Researcher: How can a small helical protein grip a set of strands where greasy side chains lie between charged ones? That is the problem posed by this site on an Rv3235 family protein from Micromonosporaceae.

The target sequence, possibly a single domain, is: GASARPRRPAPQAGEPPAPPPHPAAQRFVGMCVEILNGYRPAAHLRQVTHPKHCAAVTDQLTRRTVRVRMSPSHAARQGSLVRVRRMLVSEPLPGVAELVAVLEQGTTAWAMAVRLERQTRPAPGTSTWLCTLVQVV

The starting minibinder, 85 residues long, is: MIERIKSLIEALKAAFQQATKTEDAVALAFLVSKAFSALEMAKNPESDPEEVRKAYEKVKRDFRDFVEEKKKQGIKIKFNEDVLN

The predicted pose of the binder on its target:
Amino acid sequence: GASARPRRPAPQAGEPPAPPPHPAAQRFVGMCVEILNGYRPAAHLRQVTHPKHCAAVTDQLTRRTVRVRMSPSHAARQGSLVRVRRMLVSEPLPGVAELVAVLEQGTTAWAMAVRLERQTRPAPGTSTWLCTLVQVV
Amino acid sequence: MIERIKSLIEALKAAFQQATKTEDAVALAFLVSKAFSALEMAKNPESDPEEVRKAYEKVKRDFRDFVEEKKKQGIKIKFNEDVLN
């Protein structure tokens, strides 16, 4: 895990501080987990996903949802739900966040890698950080 | 280059599946994420090939270091070791 304490740069004069990616990352992954567990419609990803990439991101999660429902752990009505075991977020470039989440369902674990990009002028009703890529490992 | 990155990704996924500690699984998932970024750059014809190579080599080196550290702990990870050559 990352142990270094990042130093936040001072905001430039006359410009509001750029929002950090961590709350957006937690929100995006939380929404994905709710979708995987069947608590949230996949259409809600539009709020947190760049329009150019929304179809691909939704397809990735929809395909994984099938595997979650077909899991032996899920077949019991009180079977294991998908949980976030651990998440790491980094900002390797300004306005580009990379995160990974380790997800668990019963004894099965997998990873989800996500890229978020900060929008300079976010559209109304959308997040400042939007997902541009999801890869389920 | 694309095929090399794909092979590295498969080895990283195999290691991830074998990880017993959550922190190890997270570290390997992070390397998978970096490998996917390198693969995406490799597929984009506008990307600088030298930057793709550097990204690939960094992930490969970090995976090699991870494997060596696990070996010191008595943990052997089974994967296609040719990816580290």
């Amino acid at each position: 895990g990352a142990s270094a304490r990042p130093r936040r740069p001072a905001p430039q004069a006359g410009e509001p501080p750029a929002p950090p990616p961590h709350p957006a990352a937690q929100r995006f992954v939380g929404m994905c987990v709710e979708i995987l567990n069947g608590y949230r419609p996949a259409a809600h990803l539009r709020q947190v996903t760049h329009p150019k990439h929304c179809a691909a991101v939704t397809d990735q999660l929809t395909r994984r949802t099938v595997r979650v429902r077909m899991s032996p752990s899920h077949a019991a009505r009180q079977g294991s739900l998908v949980r976030v075991r651990r998440m790491l977020v980094s900002e390797p470039l300004p306005g580009v966040a990379e995160l990974v989440a380790v997800l668990e369902q019963g004894t099965t674990a997998w990873a989800m890698a996500v890229r978020l990009e900060r929008q300079t002028r976010p559209a109304p009703g959308t997040s400042t950080w939007l997902c541009t890529l999801v890869q389920v490992v | 280059m694309i095929e090399r990155i794909k092979s590295l990704i498969e080895a990283l996924k195999a290691a991830f599946q074998q990880a017993t500690k959550t922190e190890d699984a997270v570290a390997l998932a992070f390397l998978v994420s970096k490998a996917f970024s390198a693969l995406e750059m490799a597929k984009n014809p506008e990307s600088d090939p030298e930057e793709v190579r550097k990204a690939y080599e960094k992930v490969k080196r970090d995976f090699r270091d991870f494997v060596e550290e696990k070996k010191k702990q008595g943990i052997k990870i089974k994967f296609n070791e040719d990816v580290l050559n």

Modeller: It has to cover the nonpolar surface while accommodating the nearby arginines and glutamate. All structures and outcomes here are computed predictions, and none has been checked by experiment.

Researcher: The first candidate makes the swap K13->Y in the binder. How does it fare?

Modeller: It is predicted to bind more weakly. K13, in the first helix, rests against the target's V137, presumably through the hydrocarbon part of its side chain. The tyrosine candidate has no reliable docked position, so a poor fit of the bulky ring is only a guess.

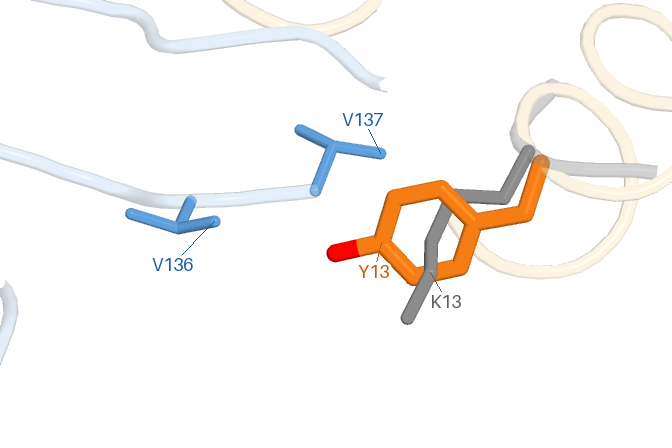
K13->Y near target V136 and V137, overlaid on the earlier pose, with the old side chain gray, the new one orange and target residues blue. Dashes in these pictures mark polar contacts in a single prediction; some don't hold up in repeat predictions, and the text doesn't count them.

Researcher: What about K34->H with F36->D, in the second helix?

Modeller: The pair comes out behind in the prediction. K34 forms a salt bridge with target E98, while F36 lies against target Q135 and V137. Histidine is mostly uncharged, and aspartate puts a charge in place of a nonpolar ring. Either could hurt, and the new binding arrangement is uncertain.

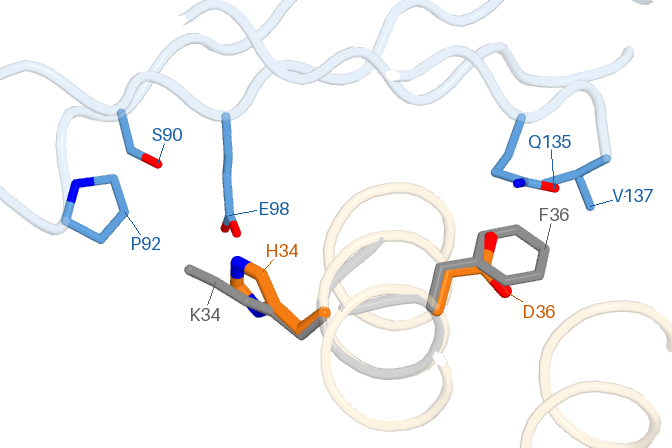
K34->H and F36->D on the earlier pose, with target S90, P92, E98, Q135 and V137.

Researcher: And A25->V?

Modeller: Predicted binding is reduced. A25, on the second helix, sits against target V102. Valine branches right beside the backbone, which may crowd that spot or suit the helix poorly, though the model cannot place this candidate with confidence.

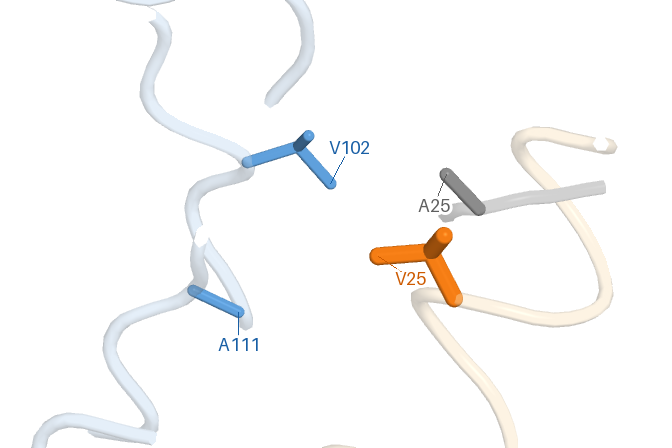
A25->V beside target V102 and A111.

Researcher: Suppose K13->Q comes together with A29->I.

Modeller: That candidate underperforms in silico, and its pose is unresolved. K13 contacts target V137, and the small A29 of the second helix meets target V100. Isoleucine might need more room than is available, but I cannot separate the two swaps.

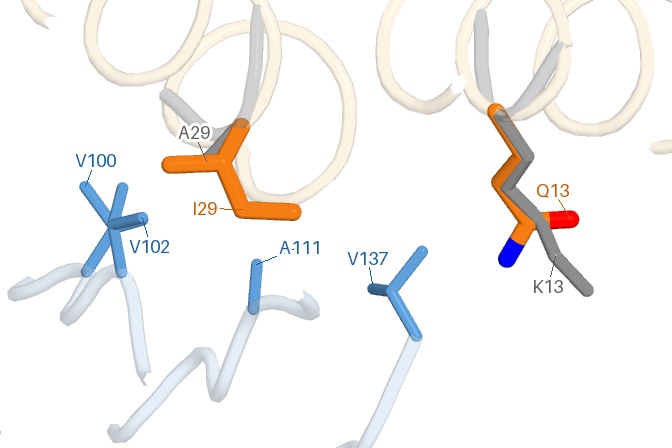
K13->Q and A29->I on the earlier pose, with target V100, V102, A111 and V137.

Researcher: What does F16->V do?

Modeller: It is predicted to weaken binding. From the first helix, the F16 ring spreads over target A109, W110 and A111. Valine is also nonpolar but probably too short to cover that stretch. No dependable pose emerges to confirm this.

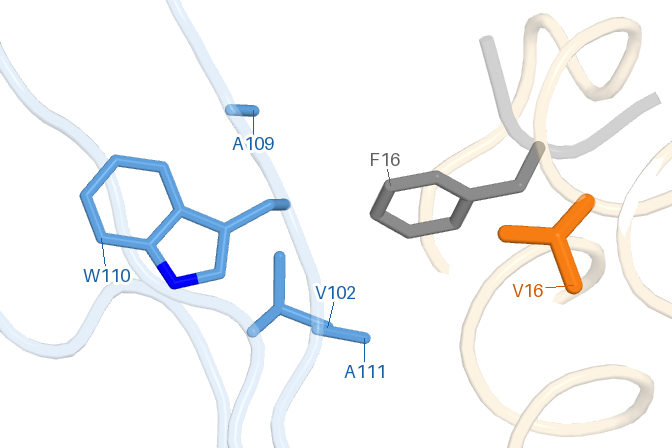
F16->V with target V102, A109, W110 and A111.

Researcher: How about E23->D plus K34->I?

Modeller: Together they fall behind in the prediction. E23, in the second helix, has no lasting contact with the target, whereas K34 pairs with target E98. Isoleucine cannot make that salt bridge, so it is the likelier cause, but the swaps come together and the docking is doubtful.

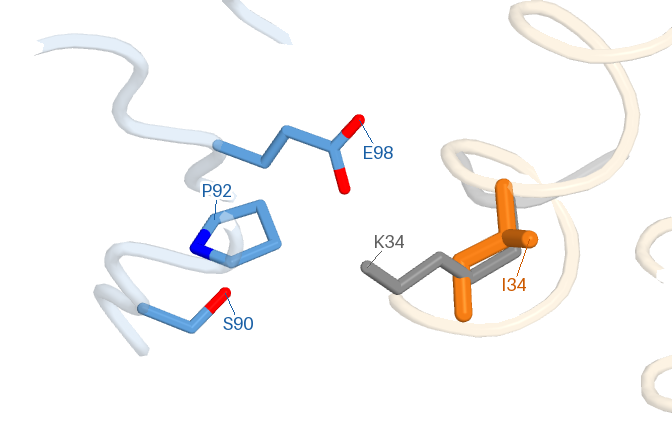
K34->I on the earlier pose, near target S90, P92 and E98.

Researcher: What happens with K13->E?

Modeller: Predicted binding is essentially unchanged, and the starting design stays the best design so far. Lysine's contact with target V137 is nonpolar, so its positive charge may matter little. Glutamate's own contacts are unclear, because this pose is also uncertain.

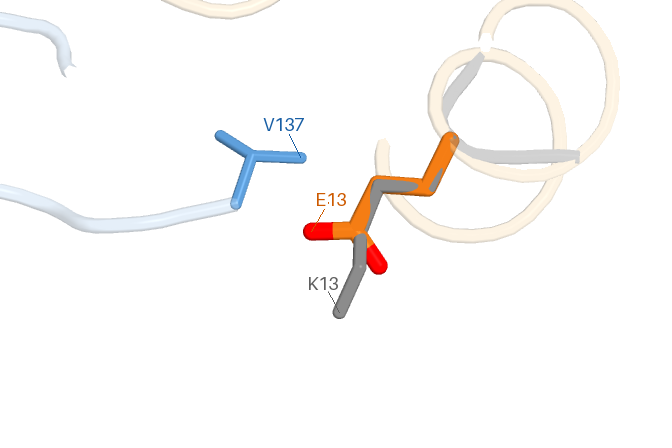
K13->E on the earlier pose, beside target V137.

Researcher: And F16->M?

Modeller: This candidate is expected to bind more weakly. Methionine is long and greasy, but it lacks the flat, rigid face that phenylalanine lays on target A109, W110 and A111. With the valine result, that suggests shape matters here, although neither candidate docks convincingly.

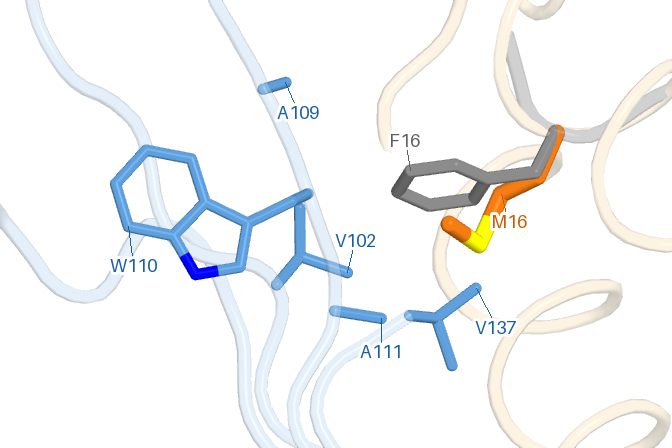
F16->M on the earlier pose, with target V102, A109, W110, A111 and V137.

Researcher: What about K34->E?

Modeller: It underperforms in silico. The swap replaces the positive partner of target E98 with another negative charge. Lost attraction and possible repulsion are natural explanations, but the model settles on no clear arrangement.

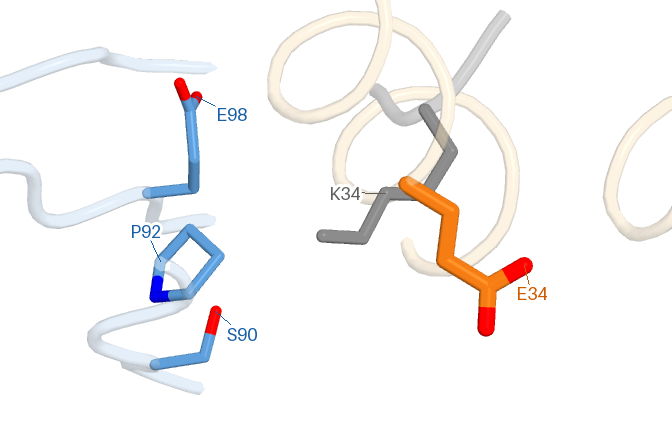
K34->E near target S90, P92 and E98.

Researcher: The next candidate combines V32->A and M41->R.

Modeller: It is predicted to bind more tightly and becomes the best design so far, so both swaps carry forward. Both are in the second helix. A32 still contacts target V137, as valine does, and neither methionine nor arginine at 41 steadily touches the target. Elsewhere, binder F30 loses contact with target S90. These contacts do not explain the gain, and neither swap can take sole credit.

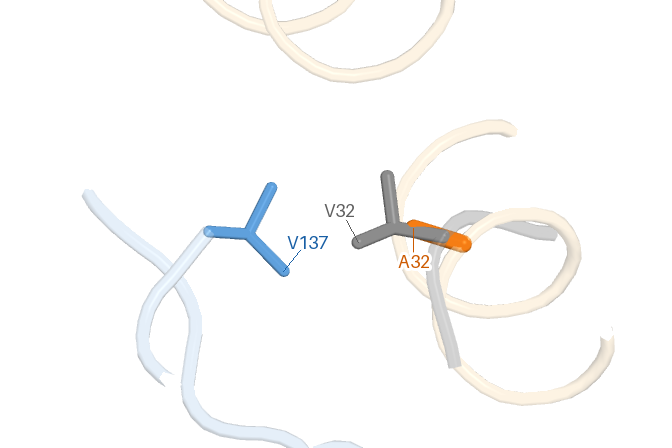
V32->A beside target V137.

Researcher: On that background, what do F16->V and E40->V give?

Modeller: Predicted binding is reduced. F16 here reaches target V137 as well as A109, W110 and A111, while E40, on the second helix, only grazes target R115 and L133. The new pose is unreliable. F16->V is already unfavorable alone in the starting design, so this says little about position 40.

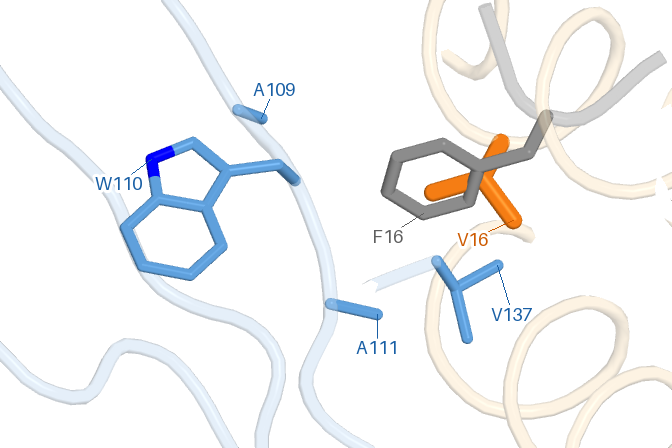
F16->V with target A109, W110, A111 and V137.

Researcher: And K34->L?

Modeller: That comes out far behind in the prediction, with no trustworthy pose. Leucine suits a helix but offers no charge to target E98. Every candidate that replaces K34 loses ground, which points to the salt bridge as an important anchor.

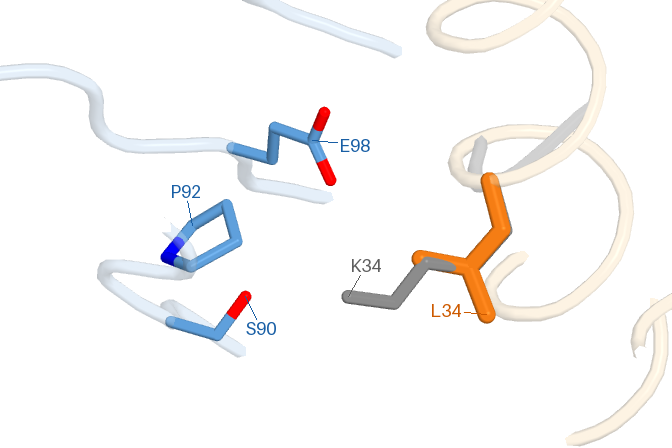
K34->L on the earlier pose, near target S90, P92 and E98.

Researcher: How does F16->I do alongside Q17->W?

Modeller: The candidate is predicted to bind much more weakly. Isoleucine removes the ring that covers target A109, W110, A111 and V137. Its neighbor Q17 only brushes target A109 and V137, and tryptophan adds considerable bulk there. Without a credible pose, I cannot divide the loss between them.

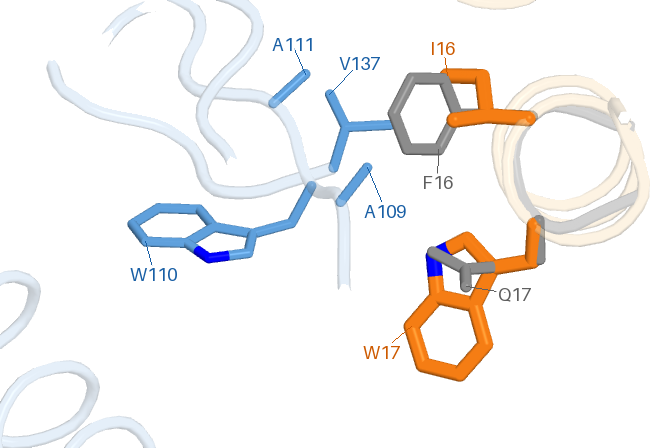
F16->I and Q17->W on the earlier pose, with target A109, W110, A111 and V137.

Researcher: What does T22->W do?

Modeller: It underperforms in silico. T22, early in the second helix, lies against target R85 and hydrogen-bonds to it. Tryptophan removes the hydroxyl and may be too large for the space, although its placement is uncertain.

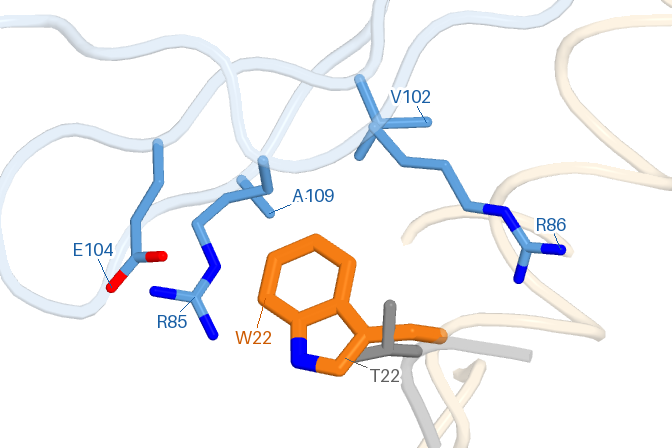
T22->W among target R85, R86, V102, E104 and A109.

Researcher: And A25->Q?

Modeller: Predicted binding is greatly improved, making this the best design so far. Alanine by now makes only slight contact with target V102. Glutamine packs against that valine and also hydrogen-bonds to target R85. Unlike valine, it is unbranched near the backbone and ends in an amide, which plausibly lets it serve both neighbors. Binder F16 also gains contact with target V102, and binder E40 forms a salt bridge with target R115, so the whole interface may seat better.

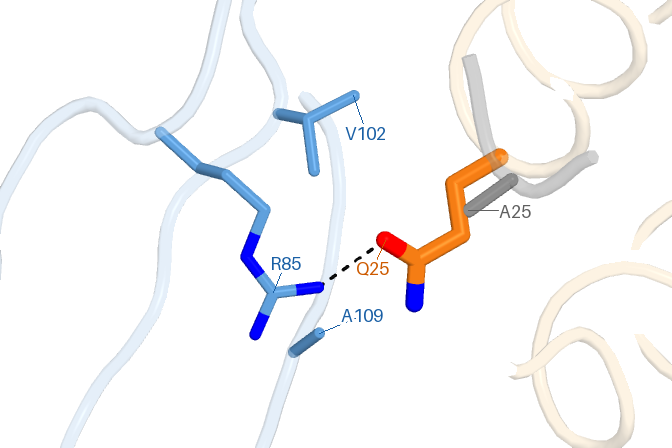
A25->Q with target R85, V102 and A109.

Researcher: With Q25 in place, what about S37->V?

Modeller: It comes out behind in the prediction. S37, on the second helix, hydrogen-bonds to target E98 in the starting design but only skims it now. Valine makes no consistent target contact, and the bridge from binder E40 to target R115 disappears. A small polar residue may fit better between these charged pairs.

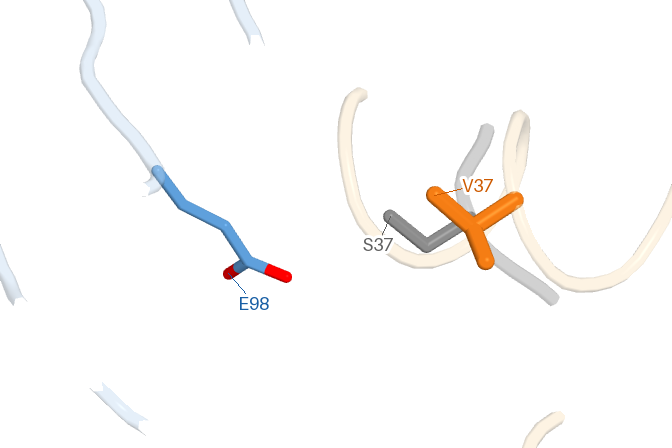
S37->V near target E98.

Researcher: How does T22->L compare?

Modeller: Predicted binding is about the same, so threonine stays. In this design T22 packs against target R85 and R86 without the earlier hydrogen bond. Leucine keeps both contacts and adds target V102. However, binder F16 loses its contact with V102, and Q25 loses its hydrogen bond to R85, so gains and losses may cancel.

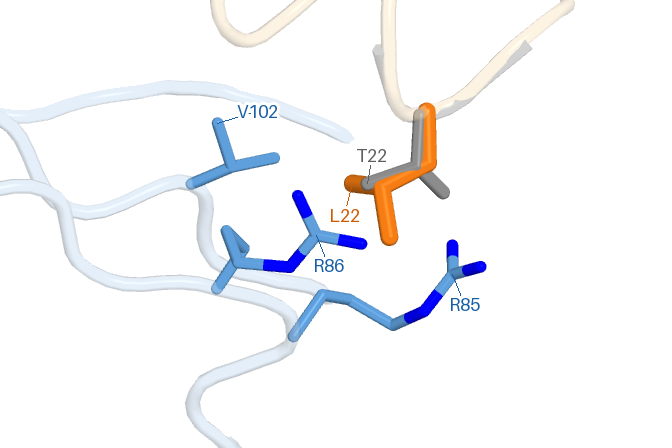
T22->L with target R85, R86 and V102.

Researcher: What about F36->Y with E40->Q?

Modeller: This pair is predicted to bind far more weakly. Tyrosine keeps phenylalanine's contact with target Q135, but neutral glutamine gives up the salt bridge to target R115 and lies against target L133 instead. Binder F30 gains contact with target L88, while F16 loses target A109. The missing charge pair is a plausible cause, though tyrosine's added hydroxyl could contribute.

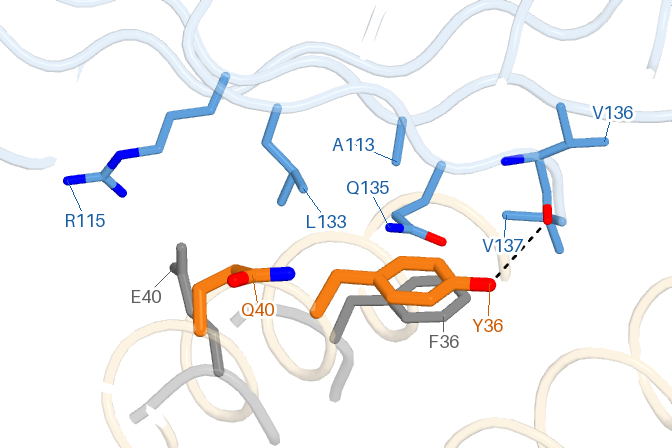
F36->Y and E40->Q with target A113, R115, L133, Q135, V136 and V137.

Researcher: Which design is best overall?

Modeller: The one carrying A25->Q, V32->A and M41->R. It comes out far ahead of the start in the prediction, and its interface is modelled with confidence.

Its sequence is: MIERIKSLIEALKAAFQQATKTEDQVALAFLASKAFSALERAKNPESDPEEVRKAYEKVKRDFRDFVEEKKKQGIKIKFNEDVLN

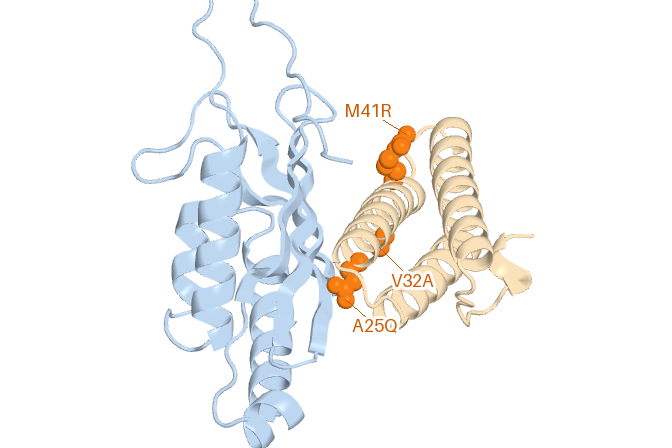
The final complex, with the target pale blue, the binder pale orange and side chains that differ from the start as orange spheres.

Researcher: So what does this target want from a binder?

Modeller: The predictions favor a nonpolar center bordered by matched polar partners. In the center, binder F16 supplies an aromatic ring over target V102, A109, W110, A111 and V137. Binder V26 covers target R86 and L88, F36 meets Q135, and the small A29 and A32 sit against V100 and V137, though the evidence for each of these four is indirect.

Around the edge, the predictions favor glutamine at binder position 25 to reach target R85, a positive charge at 34 for target E98, and probably a negative charge at 40 for target R115. Position 13 tolerates lysine or glutamate, and position 22 threonine or leucine. They argue against aliphatic replacements for F16, uncharged or acidic residues at 34, valine at 25 or 37, tyrosine at 13 and tryptophan at 22.